Antibody substitutions against a Pseudomonas carrier domain-containing protein

Target, the carrier domain-containing protein (residues unprefixed): MVSSLERVEIEREVIEILSGSLMQSDRLIGSDSQLVKDLYVDSIVLIEMILELNERFGIELFEVEVAEWKTVREICRSVESCIVQKL

Starting antibody Fv (heavy chain H:, light chain L:, each numbered sequentially): VH: QVQLQQSGPGLVKPSQTLSLTCGISGDSIDASLKLWNWLRQSPSRGLEWLGRTDAKFDGNNDYAVSMKSRITINPDTSRNQFSLQLNSVTPEDTAVYYCARGDIYVGSGVSVAFDVWGRGTLVTVSS VL: QSVLTQPPSASGTPGQRVTISCSGSSSNVGFRGVNWYQQVPGKPPKLLIYYNDERPSGVSDRFSGSKSGTSASLAISGLQSEDEADYYCEATDRGTRGTVFGGGTKLTVL

Every structure and outcome here comes from computation, with no affinity measured.

1. Would a mutant with H:D54S and L:G95Y lose grip on the target? Prediction: yes, its grip loosens relative to the starting design. H:Asp54, in CDR-H2, hydrogen-bonds to Ser43 and its backbone despite lying near the like-charged Asp42, while L:Gly95 only grazes Met23. The mutant cannot be placed reliably. Serine may be too short for those bonds, or tyrosine too bulky.

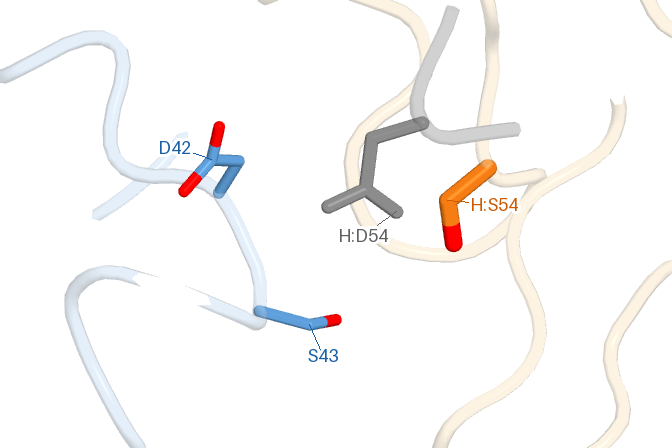
H:D54S near Asp42 and Ser43, with the old side chain gray, the new one orange and target residues blue. In every panel, a dashed line is a polar contact in that particular model; the discussion ignores those that don't recur across predictions.

2. How do H:L33V, H:F57Y and L:R97G affect binding? Prediction: unfavourably; binding suffers. H:Val33 still touches Ile47, and H:Tyr57 keeps the phenylalanine's contacts with Val36, Asp42, Ser43 and Leu46. Glycine, however, removes the salt bridge from L:Arg97 in CDR-L3 to Asp42, the likeliest cost.

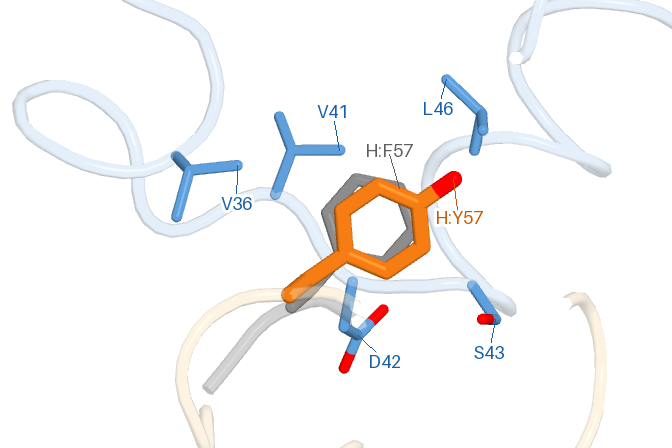
H:F57Y with Val36, Asp42, Ser43 and Leu46.

3. Should the mutant with H:L33V, H:R52T and L:R32Y bind worse than the current lead? Prediction: yes, far worse. In the lead, H:Leu33 rests on Ile47, H:Arg52 brushes Ile44, and L:Arg32 in CDR-L1 pairs with Glu48. No dependable pose emerges. Tyrosine cannot replace that charge pair, though the other substitutions may contribute.

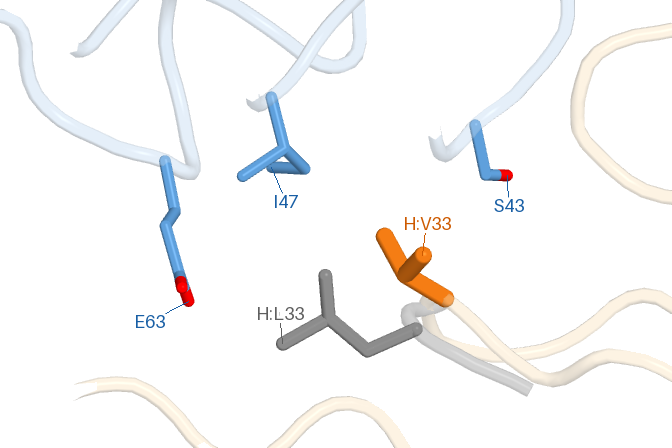
H:L33V laid onto the earlier design's pose, near Ser43, Ile47 and Glu63.

4. Are H:N60Y, H:G107K and L:F31Y harmful or helpful to the complex? Prediction: harmful. H:Asn60 hydrogen-bonds to the backbone of Val41, while H:Gly107 and L:Phe31 just skim Leu51 and Glu48, respectively. All three side chains grow, so crowding is possible, but the mutant's placement is too uncertain to tell.

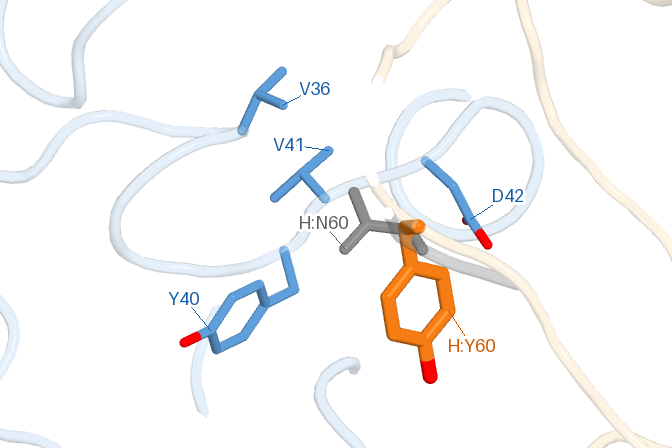
H:N60Y beside Tyr40, Val41 and Asp42.

5. True or false: H:F57M with L:G95L would impair recognition? Prediction: false; recognition stays about level. Methionine keeps the contacts with Asp42, Ser43 and Leu46, trading Val36 for Val41, and L:Leu95 finds no lasting partner. A flexible nonpolar chain apparently can stand in for the ring here.

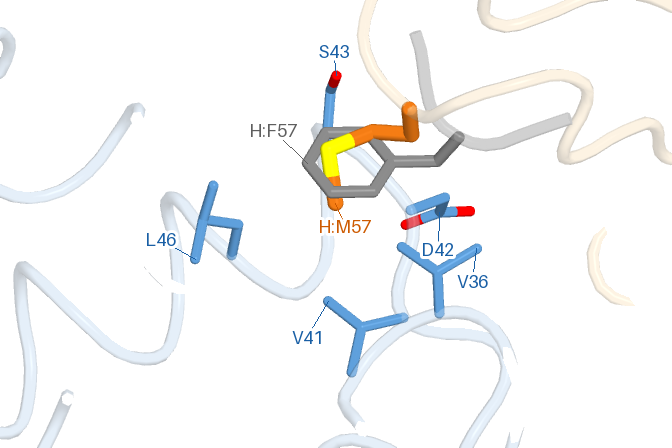
H:F57M with Val36, Val41, Asp42, Ser43 and Leu46.

6. After H:L33N and H:I104T, does binding go down? Prediction: yes, it goes down. H:Leu33 in CDR-H1 covers Ile47, and H:Ile104 in CDR-H3 lies against Ser43. The mutant's position is unresolved, but two polar replacements plausibly suit this largely hydrophobic helix poorly.

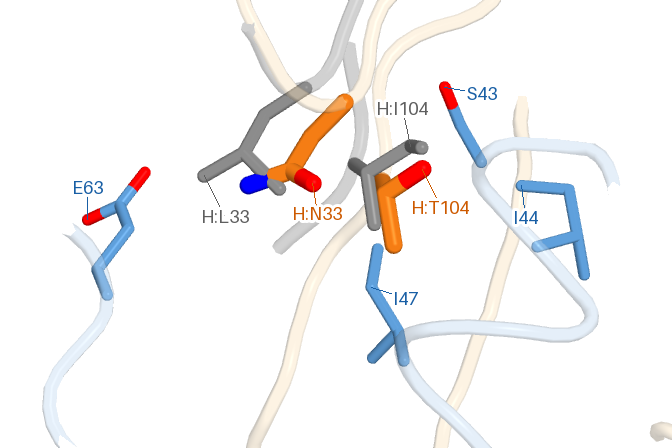
H:I104T and H:L33N near Ser43, Ile44 and Ile47.

7. Would H:N60H with H:G107S loosen the antibody's hold? Prediction: no, the hold is about the same. Histidine gives up the hydrogen bond to the Val41 backbone but touches and hydrogen-bonds to Asp42, perhaps an even exchange. H:Ser107 makes no persistent contact.

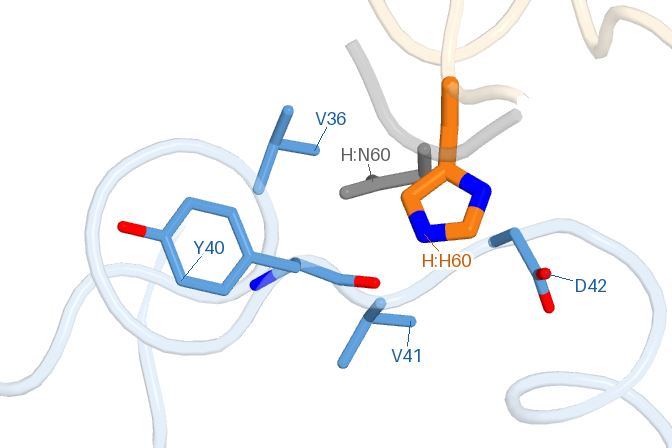
H:N60H beside Val41 and Asp42.

8. What do H:L35W and H:D54L do to binding? Prediction: it suffers greatly. The lead sets H:Leu35 against Ile44, where tryptophan may not fit, and leucine cannot make the side-chain hydrogen bonds that H:Asp54 offers Ser43. Without a trustworthy pose, the two effects cannot be separated.

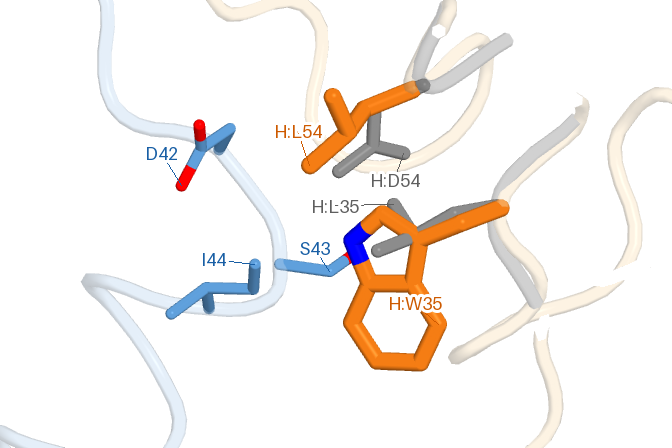
H:L35W and H:D54L laid onto the earlier design's pose, near Asp42, Ser43 and Ile44.

9. Should H:K56E with L:R97F bind less well than the current lead? Prediction: yes, less well. H:Lys56 has no regular target partner, whereas L:Arg97 pairs with Asp42. The mutant's pose is uncertain, but losing that bridge and adding negative charge both seem ill suited to an acidic target.

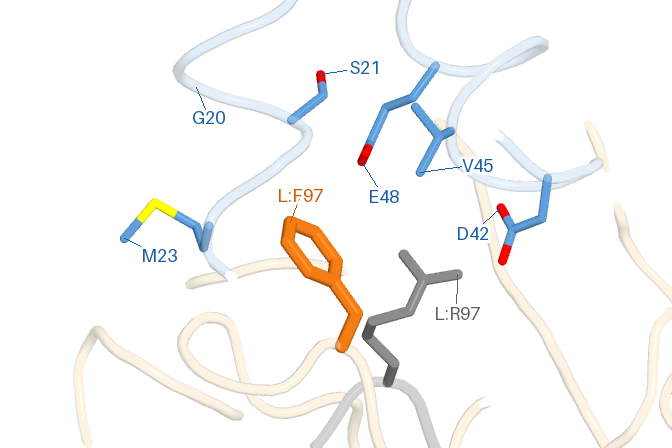
L:R97F near Met23, Asp42, Val45 and Glu48.

10. Do H:I104H, L:G95L and L:R97G help or harm the complex? Prediction: they harm it severely, leaving no credible pose. L:G95L is tolerated in mutant 5, so suspicion falls on the lost bridge to Asp42 and on putting a polar ring where H:Ile104 meets Ser43.

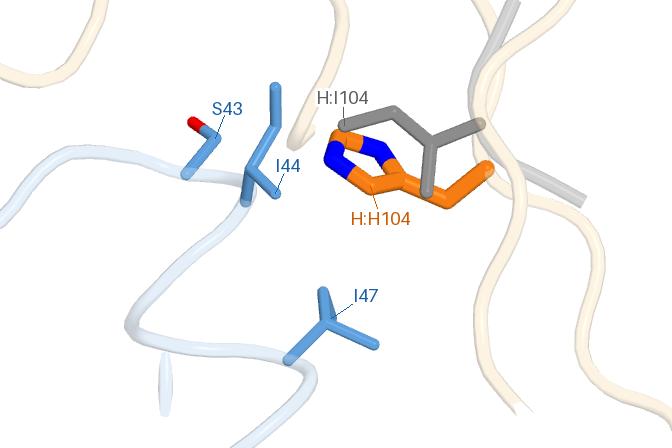
H:I104H near Ser43, Ile44 and Ile47.

11. Is it true that H:L33G with H:F57Y would impair recognition? Prediction: no, recognition holds roughly steady. Tyrosine preserves the ring's contacts. Glycine lets go of Ile47, as does H:Val106, but H:Ile104 now reaches Ile44 and Ile47, perhaps compensating. The leucine thus looks dispensable here, which points to the accompanying substitutions in mutants 2, 3 and 6.

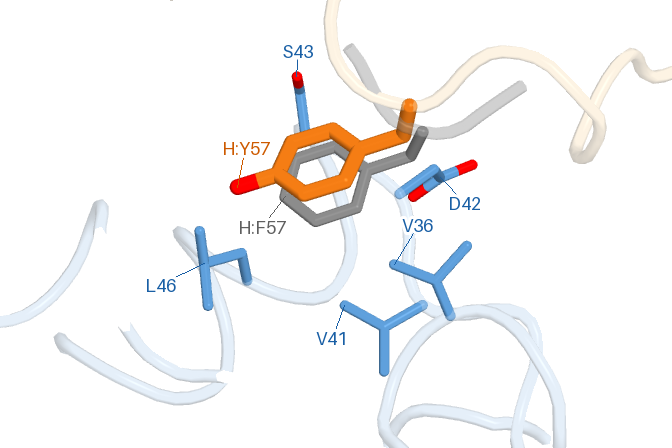
H:F57Y with Val36, Asp42, Ser43 and Leu46.

12. With H:F57Y, H:G107R and L:T92R, does binding fall? Prediction: no, it rises, and this mutant becomes the current lead. L:Thr92 has no steady partner, but arginine there forms a second salt bridge to Glu48, the most plausible gain. H:Tyr57 keeps the ring's contacts, and H:Arg107 makes no stable ones. H:Val110 gains Ile44, while H:Leu33 and H:Val106 leave Ile47 and H:Ile104 leaves Ser43.

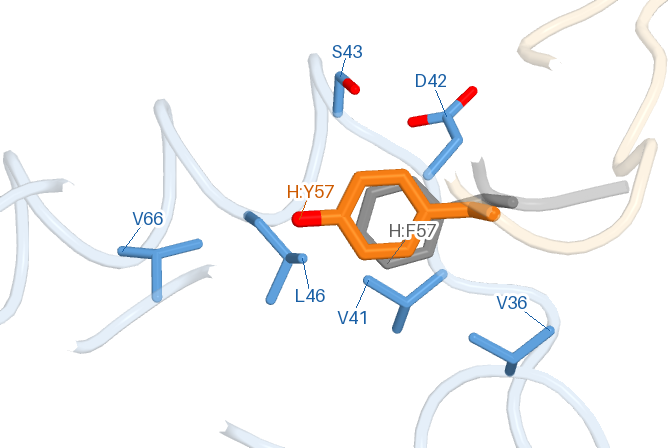
H:F57Y among Val36, Asp42, Ser43, Leu46 and Val66.

13. Would adding H:N60F and L:R97M weaken the current lead's grip? Prediction: yes, drastically. In the lead, H:Asn60 touches Tyr40 and hydrogen-bonds to the Val41 backbone, while L:Arg97 bridges to Asp42. The mutant cannot be positioned with confidence, possibly because two nonpolar side chains leave those polar groups unpartnered.

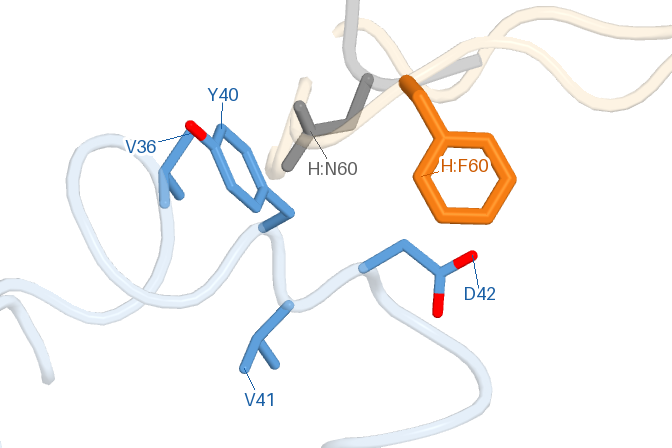
H:N60F beside Tyr40, Val41 and Asp42.

14. How would you characterise the effect of H:N60R with H:V110A? Prediction: favourable; binding improves, and both substitutions join the current lead. Arginine trades the Tyr40 and Val41 contacts for a glancing one with Asp42. H:Val110 presses on Ile44, Ile47 and Glu48, whereas alanine only skims Ile47, Glu48 and Leu51. Meanwhile H:Leu33 gains Ser43, Ile47 and Glu63. Added positive charge or a smaller side chain allowing the loops to resettle might help, but the contacts do not single out a cause.

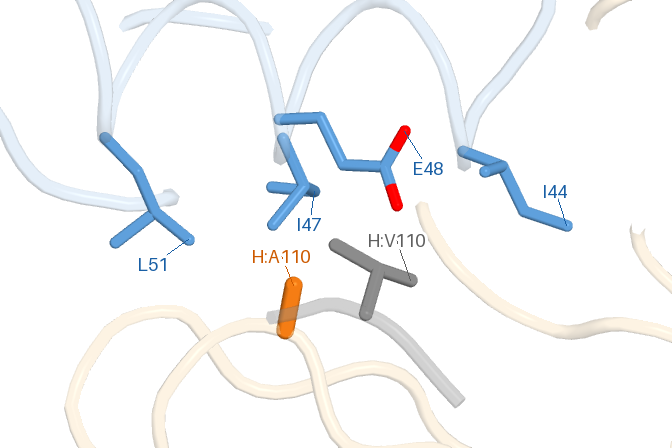
H:V110A facing Ile44, Ile47, Glu48 and Leu51.

15. Should H:Y57R with H:V106F bind worse than the current lead? Prediction: yes, worse. Arginine keeps Val36, Asp42 and Ser43 but loses Leu46 and the tyrosine's hydrogen bond to the Val66 backbone. H:Val106 nestles against Ile47, Ile50, Phe62 and Glu63, with a backbone hydrogen bond to Glu63. Phenylalanine touches Ile50, Glu63 and Val66 and lacks that bond. Either substitution could account for the decline.

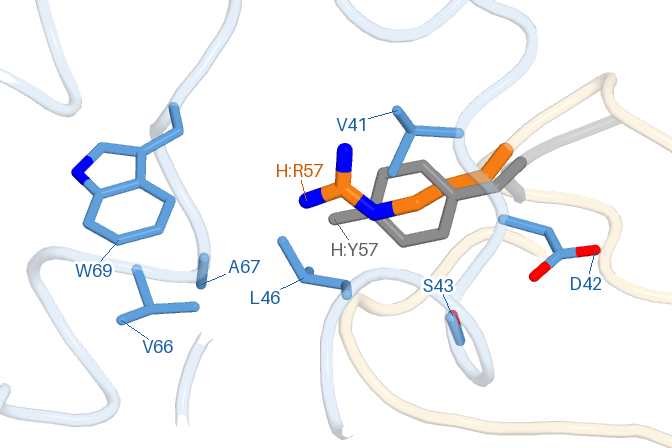
H:Y57R near Asp42, Ser43, Leu46 and Val66.

16. Is H:A55P with H:S111G harmful or helpful? Prediction: helpful, and the mutant becomes the current lead. Position 55 has no steady contact before or after, and glycine at 111 merely brushes Ile47. The gains lie in CDR-H1: H:Ser32 hydrogen-bonds to the Ala67 backbone, H:Leu35 meets Ser43, and H:Leu33 moves to Ala67 from Ser43, Ile47 and Val66. Proline restricts a backbone and glycine frees it, so altered loop shape is a reasonable guess.

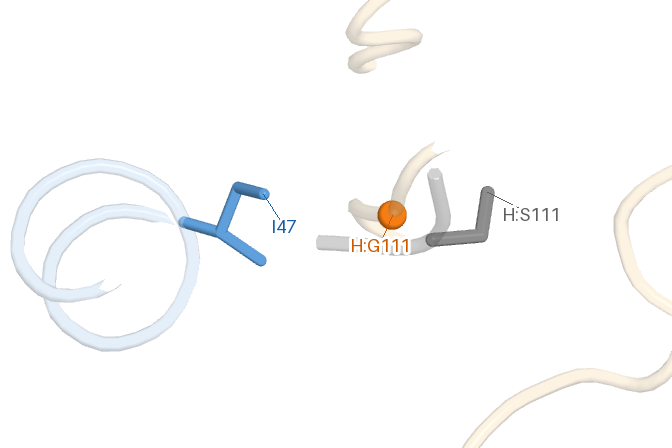
H:S111G near Ile47, with the old binder laid onto the new pose.

Mutant 16 is the best design overall, carrying H:A55P, H:F57Y, H:N60R, H:G107R, H:V110A, H:S111G and L:T92R. It is predicted to bind far better than the start, with moderate confidence in the modelled interface.

Final sequence: VH: QVQLQQSGPGLVKPSQTLSLTCGISGDSIDASLKLWNWLRQSPSRGLEWLGRTDPKYDGRNDYAVSMKSRITINPDTSRNQFSLQLNSVTPEDTAVYYCARGDIYVRSGAGVAFDVWGRGTLVTVSS VL: QSVLTQPPSASGTPGQRVTISCSGSSSNVGFRGVNWYQQVPGKPPKLLIYYNDERPSGVSDRFSGSKSGTSASLAISGLQSEDEADYYCEARDRGTRGTVFGGGTKLTVL

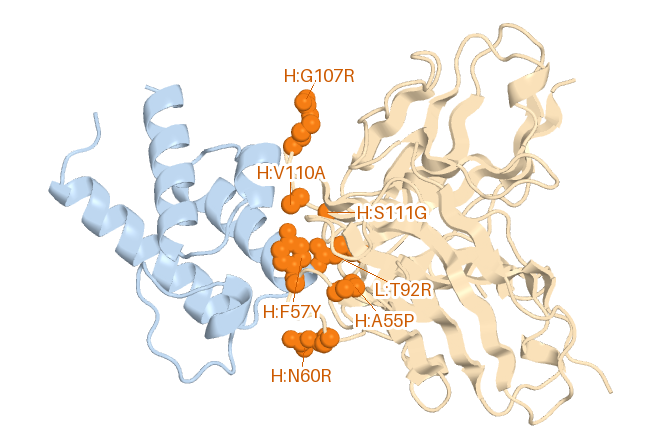
The final complex, with the target pale blue, the binder pale orange and side chains that differ from the start as orange spheres.

What, then, does this target want? The predictions favour light-chain arginines facing its acids: L:Arg97 for Asp42, and L:Arg32 and L:Arg92 for Glu48. They also favour keeping H:Asp54 as a hydrogen-bonding partner for Ser43, despite the neighbouring negative charge.

The nonpolar surface appears to suit modest aliphatic side chains: H:Ile104 on Ile47, H:Ala110 on Ile47, Ile50 and Leu51, and H:Val106 on Ile50, Leu61 and Val66. Backbone hydrogen bonds from H:Val106 to Glu63 and H:Ser108 to Glu60 line that patch. Heavy-chain position 57 takes an aromatic ring or methionine against Leu46, and position 60 fares best with a polar or basic residue.

The predictions discourage removing L:Arg97, L:Arg32 or H:Asp54. On the heavy chain, they argue against polar residues at 104, arginine at 57, and phenylalanine, tyrosine or tryptophan where tried at 35, 60 and 106. Every mutant combines substitutions, so each of these preferences remains an inference.